Substitutions in a minibinder against an HPt domain-containing protein

The target is an HPt domain-containing protein from leotiomyceta.

Target sequence: MRRPMFNRNLASAHSKGSAKSAYSTGTDGVQSEDDSAGPLDLGENIDAATFEQILEMDDDEDEREFSKSIVYDFFTQAEGTFQKMDSNLEKRDLEQLSALGHFLKGSSATLGLAKVKDSCEKIQHFGAHKDASGIEDELDDDVCLKNCKTTIEQAKKEFAEVEVALRRFYREEGS

Starting binder: SEERRRRERMLERRLEILKFLLEMLEFRAENDDDDDDAEQTRTLISQIKRAIEKVERALRRLRQ

Structure prediction before any mutation:
Amino acid sequence: MRRPMFNRNLASAHSKGSAKSAYSTGTDGVQSEDDSAGPLDLGENIDAATFEQILEMDDDEDEREFSKSIVYDFFTQAEGTFQKMDSNLEKRDLEQLSALGHFLKGSSATLGLAKVKDSCEKIQHFGAHKDASGIEDELDDDVCLKNCKTTIEQAKKEFAEVEVALRRFYREEGS
Amino acid sequence: SEERRRRERMLERRLEILKFLLEMLEFRAENDDDDDDAEQTRTLISQIKRAIEKVERALRRLRQ
């Protein structure tokens, strides 16, 4: 409500490894047709408990249309944010890089995208003249910019993996 | 009852998620001049606002 864009007030971020026992594979009518044996074989890439919160917002009749809209909007947002990060690397604008990292961290956390969230948190710290943990100072702009660049490349790879998996999920959609 | 408390926590968590998404989208709508997505963003904002109202009503009924 009065919070700035980089203020994280979502308290639903849970650790990995929850909810995996809720699904099974290898039966006739419900057998998974892909290698993803669990409901979401994205355990390292997506926190299933958190992402299920998004899925539960769908109406039974909408075939996941609401959650799909949220997720696909996130893809557009993330692509735009990465483009802004690249531009601000060229401008050497650490303050803006920190703000963009903070922004994408919050969005990623909401969807349970643990690796993307962690990488964005590091970008936020490097842009704020900190080390990856946010505890120690790093006052050399060139080091901070190099760390941002490396971490942005990592975040793009993590995002690409998540995007492929989630587009597949919504294309196949369970019923 | 335990079932009532569980339902309340679920609705509260859902509300927090929706409000965060709304804040993020409204910030983007104010600060992004990219017209390609503007109508889609406004549509999603409207959908999220309606979902928030639905959750808030459900919480009020549950807490009565």

Structures and outcomes alike are computed, with each verdict resting on a model's assessment of the interface and not on an experiment.

The first variant puts E16Y, E23Q and R28G into helix 1 of the starting binder, its parent, and computed binding goes down. Glycine cannot keep R28's salt bridge to target D73 and tends to weaken helices, either of which may matter. The other two positions lose only marginal contacts. The parent stays.

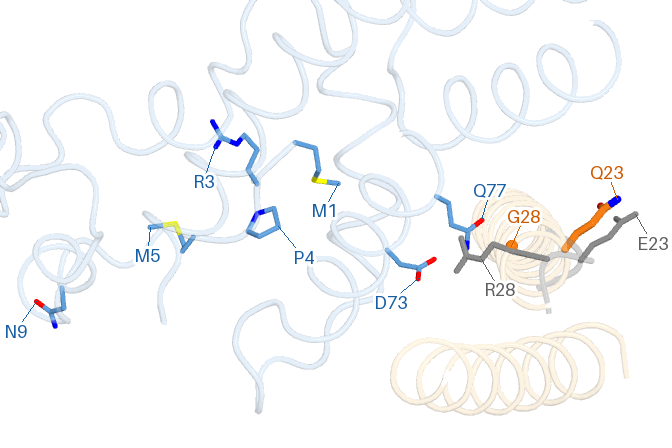
R28G and E23Q near target M5 and D73, with old side chains gray, new ones orange and target residues blue. Dashes in these pictures mark polar contacts in a single prediction; the text follows the consensus of the predictions, so the two can differ.

I17A with F20Y is predicted to be very harmful. In the parent, I17 lies against target M57, and F20 against target G106 and T110. The variant cannot be placed reliably, so lost hydrophobic packing from the small alanine is only a possible explanation.

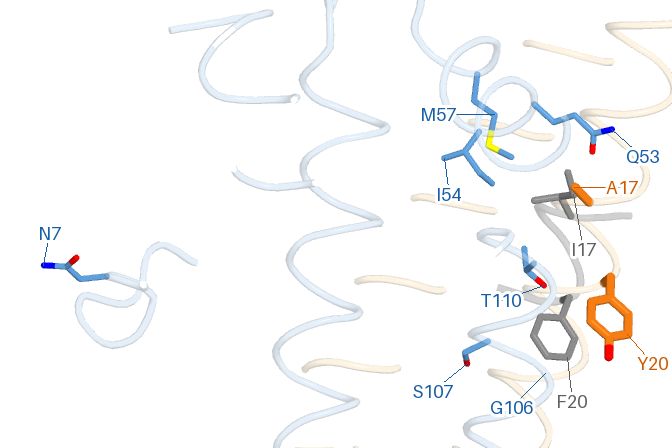
F20Y and I17A with target M57, G106 and T110.

I17T with F27Y gives a poorer predicted binder. Threonine still meets target M57, but its hydroxyl may suit that nonpolar neighbor less well. Binder position 27 trades packing on target M5 for a graze of P4, and binder F20 leaves target T110.

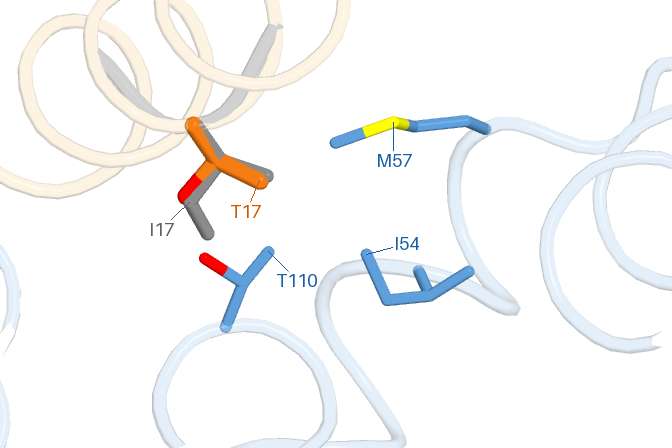
I17T near target I54, M57 and T110, with the old binder laid onto the new pose.

L25Y with A38V is expected to help, and this variant becomes the parent. L25 hardly reaches target D73, whereas the longer tyrosine packs against I70 and D73 and hydrogen bonds to the latter as the pose shifts. Position 38, in binder helix 2, has no lasting contact either way, so tyrosine is the likelier contributor, though it is not tested alone.

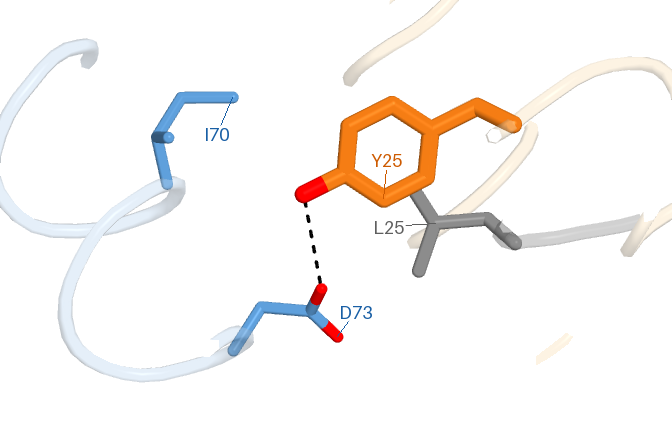
L25Y with target I70 and D73.

R14N with R28I is predicted to be neutral and is not kept. Binder position 14 moves from target Q53 and E56 to M57. Isoleucine gives up the salt bridge to target D73 but lies against Q77 and F103, suggesting that packing can stand in for charge pairing here.

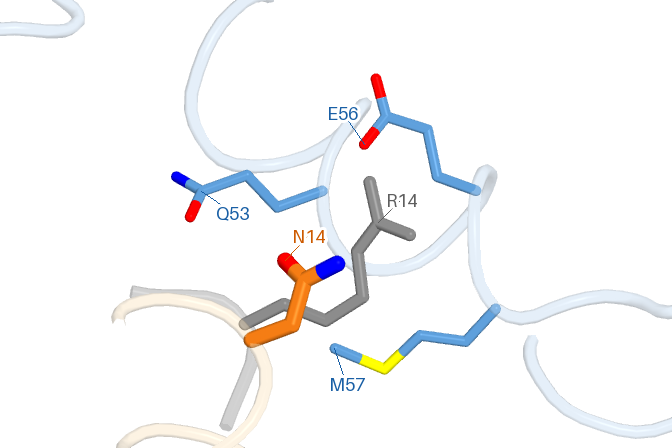
R14N with target Q53, E56 and M57.

With R28Y and Q40N, computed binding goes up, and both are carried forward. Tyrosine replaces the salt bridge to target D73 with packing on Q77, F103 and S107, plus a hydrogen bond to S107. A broad ring plausibly suits this partly aromatic patch. Binder N40 only brushes target D73.

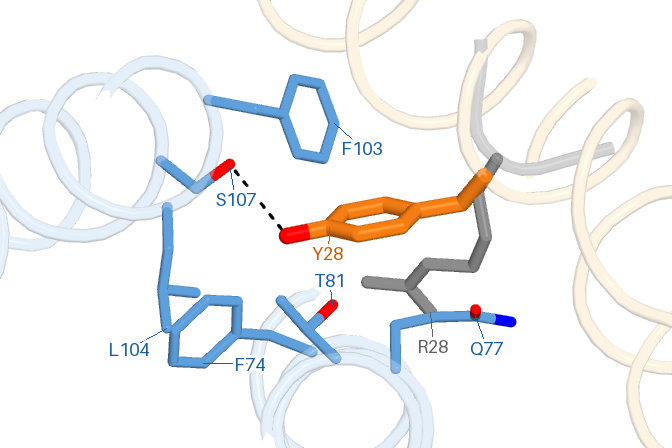
R28Y near target Q77, F103 and S107, with the old binder superimposed on the new pose.

I17L with M24L is expected to hurt badly. L17 still touches target H14, Q53 and M57, and L24 still touches S107, so their contacts do not explain the drop. Elsewhere, binder R13 loses its salt bridge to target E56, and binder F27 leaves target R2.

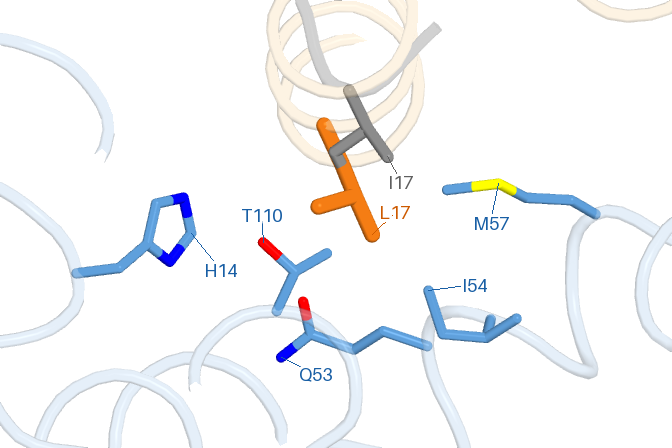
I17L with target H14, Q53 and M57.

M24N with F27Y is predicted to be strongly deleterious. The short, polar N24 meets target F103 instead of S107, while position 27 loses its packing on target R2 and F103. Binder Y28 also loses its hydrogen bond to target S107, so the whole patch may fit less well.

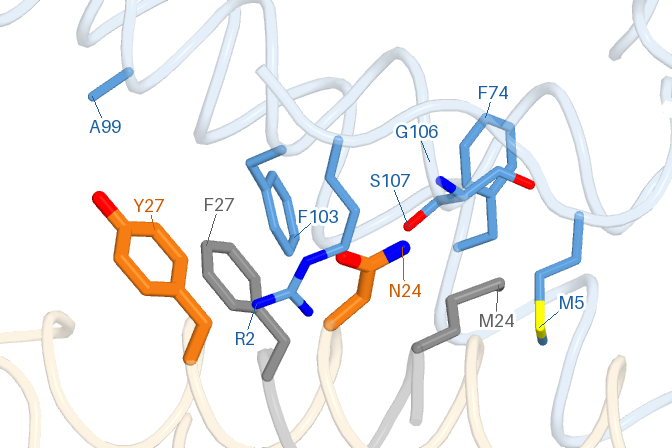
F27Y and M24N with target A99, F103 and S107.

R14K with D32Q makes a much poorer predicted binder. Lysine keeps the contact with target M57, but position 32, in the binder's loop, switches its hydrogen bond from target Q77 to Q96. The pose shifts and binder Y25 comes off target I70, which may account for part of the loss.

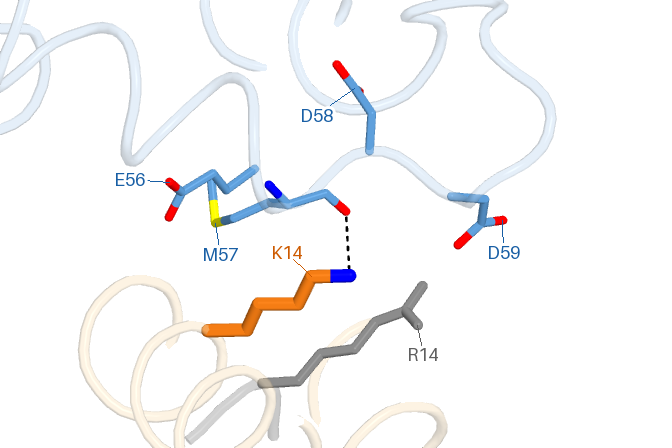
R14K with target E56, M57 and D59.

L18A with F27W is predicted to be harmless, but brings no gain, so the parent stays. Alanine keeps target M57 and no longer reaches F66. The large tryptophan spreads over target P4, M5 and F6, perhaps offsetting that loss.

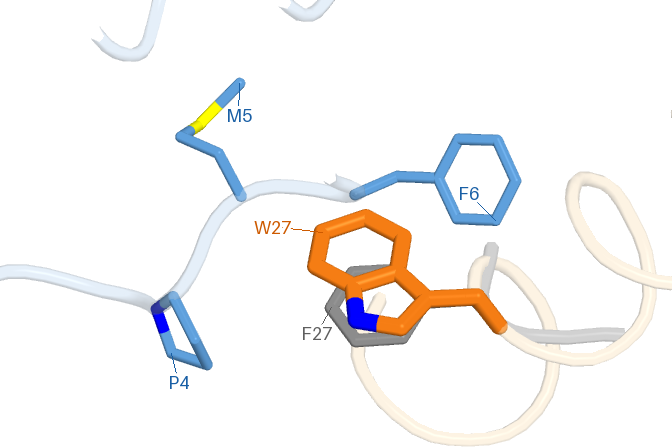
F27W near target P4, M5 and F6, with the old binder overlaid on the new pose.

E23D with Y28K sends computed binding sharply down. Lysine pairs with target D73, as arginine once did, but abandons the ring's contacts with Q77, F103 and S107. The salt bridge seems a poor exchange, although binder position 23 also moves from target M5 to F6 and the pose shifts.

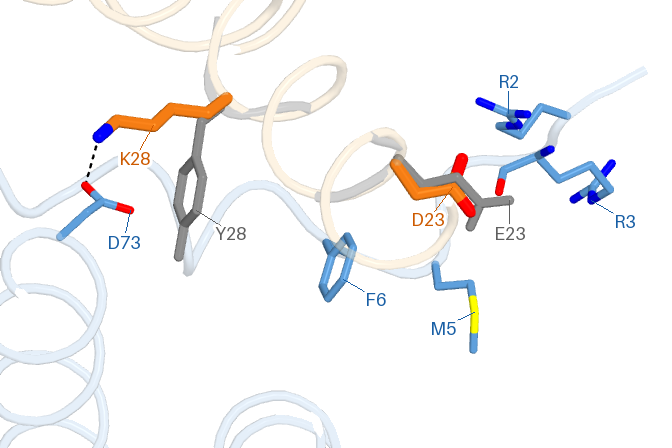
Y28K and E23D near target M5, F6 and D73, with the old binder laid onto the new pose.

Together, L18V, F20L and N31Q are predicted to be very harmful. The smaller V18 loses target F66, and L20 keeps target T110 but loses F6 and L10. Binder position 31 no longer makes its backbone hydrogen bond to target K84. Any of these losses could contribute.

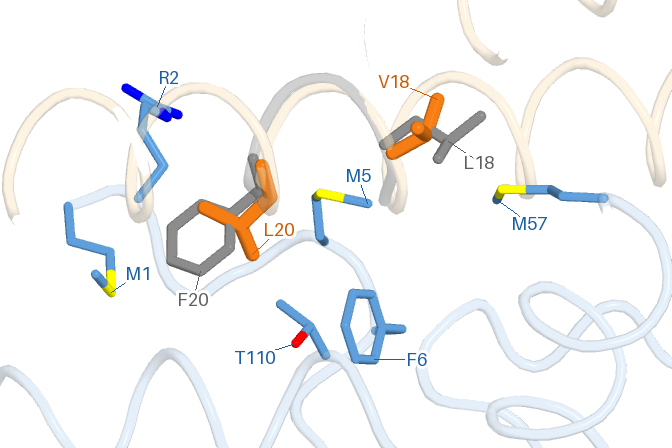
F20L and L18V near target F6, M57 and T110, with the old binder superimposed on the new pose.

F27Y with D32S is expected to hurt greatly. Y27 keeps target F103 but not R2, and serine drops the loop's hydrogen bond to target Q77. Since glutamine also lost that bond, aspartate may have the reach and acceptor geometry this spot needs.

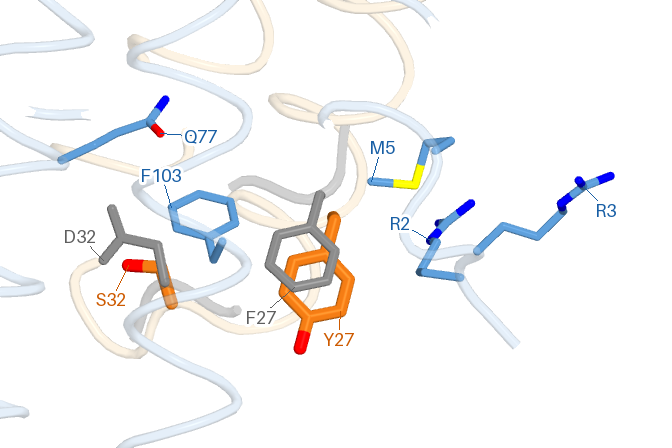
F27Y and D32S with target R2, Q77 and F103.

Computed binding goes down with R13H, T41S and A51V. Histidine exchanges a salt bridge to target E56 for a hydrogen bond to Q53. In binder helix 2, S41 keeps threonine's bond to target Q77 but loses D73, while V51 still meets target F66. The reduced polar network is a plausible cause.

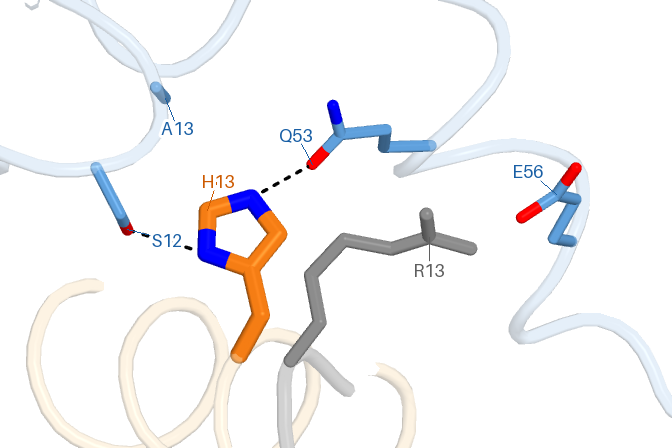
R13H with target Q53 and E56.

F20D, Y28F and Q47E yield a better predicted binder, which becomes the parent. Without its hydroxyl, the ring at 28 leaves target S107 and packs on F74, Q77 and F103. D20 gives up target F6, L10 and T110, while E47 stays against target F66. Binder L21 gains target M57 and T110, and binder Y25 gains F74. Better nonpolar packing on the target's helices may outweigh the losses, but no single substitution can take the credit.

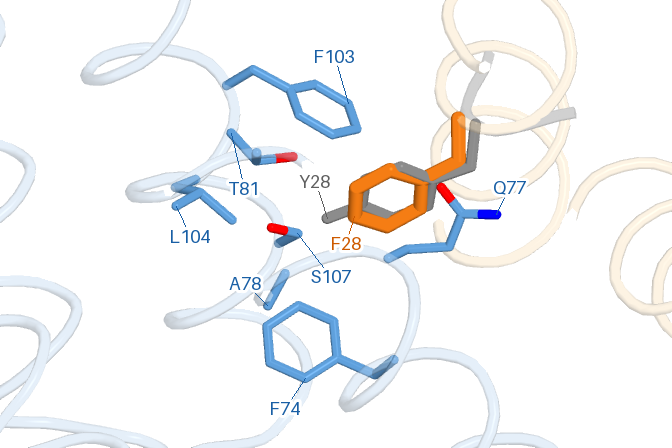
Y28F with target F74, Q77, F103 and S107.

L44Y with A51S, both in helix 2, is predicted to be highly deleterious. L44 nestles against target S69, I70 and D73, whereas tyrosine keeps only D73, adding a hydrogen bond to it. Serine loses alanine's contact with target F66. The binder adopts a different pose, perhaps because the ring is too bulky here.

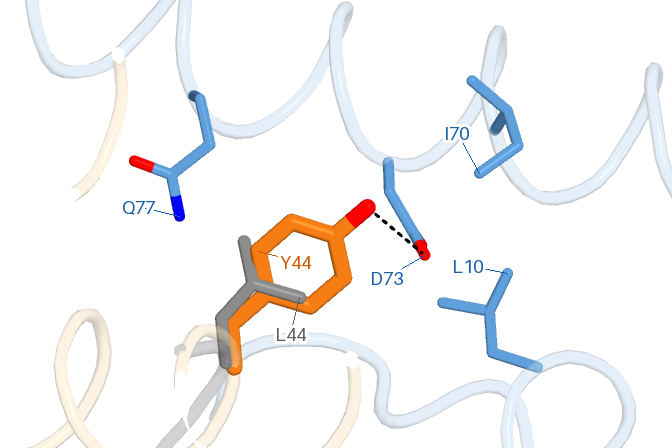
L44Y near target I70, D73 and Q77, with the old binder overlaid on the new pose.

With L21I and Y25E, computed binding falls steeply. Glutamate replaces the ring's packing on target I70, D73 and F74 with a negative charge beside D73, where repulsion is likely. Isoleucine, branched nearer the backbone, keeps target I70 but trades M57 and T110 for I54.

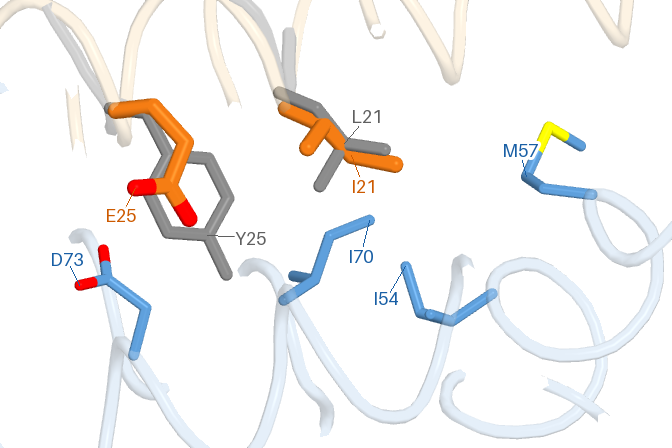
L21I and Y25E near target I54, M57, I70 and D73, with the old binder laid onto the new pose.

Y25H, F28Y and D32S together are expected to hurt severely. Histidine hydrogen bonds to target D73 but lacks tyrosine's packing, Y28 loses target F74, and S32 swaps the bond to target Q77 for a glancing contact with K84. Y28 served in an earlier parent, so the other two substitutions may matter more.

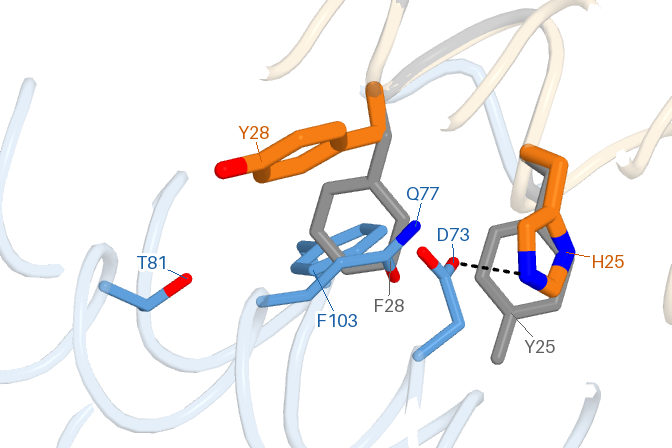
F28Y and Y25H near target D73, Q77 and F103, with the old binder superimposed on the new pose.

The best design carries F20D, L25Y, R28F, A38V, Q40N and Q47E. It is a far better predicted binder than the start, with a confidently modelled interface.

Final binder: SEERRRRERMLERRLEILKDLLEMYEFFAENDDDDDDVENTRTLISEIKRAIEKVERALRRLRQ

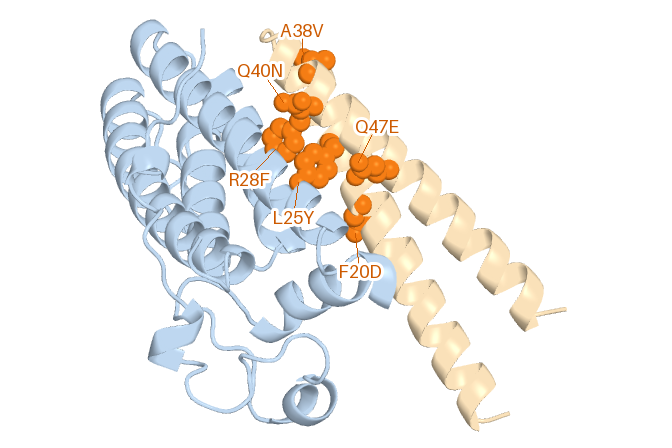
The final complex, with the target pale blue, the binder pale orange and side chains that differ from the start as orange spheres.

The predictions favor two aromatic side chains on binder helix 1: tyrosine at 25, which covers target I70, D73 and F74 and hydrogen bonds to the I70 backbone, and phenylalanine at 28, against target F74, Q77 and F103. Around them they favor nonpolar residues of particular shape: binder I17, L18 and L21 on target M57, binder M24 on target F74 and S107, and binder F27 on target F103. From helix 2, L44 covers target S69, I70 and D73, while I48 and A51 meet target F66. Binder position 20 need not stay aromatic.

The favored design also keeps polar links, from binder R14 to the target E56 backbone, N31 to target K84, D32 to target Q77, T41 to target D73 and Q77, and K54 to target D59.

Because substitutions come in groups, the cautions are inferences. In the binder, the predictions disfavor an acid or histidine at 25, glycine or lysine at 28, tyrosine at 27 or 44, and even conservative replacements of I17, M24 or D32. Above all, they favor covering the target's nonpolar helical surface over giving up that packing for a salt bridge or hydrogen bond to its D73.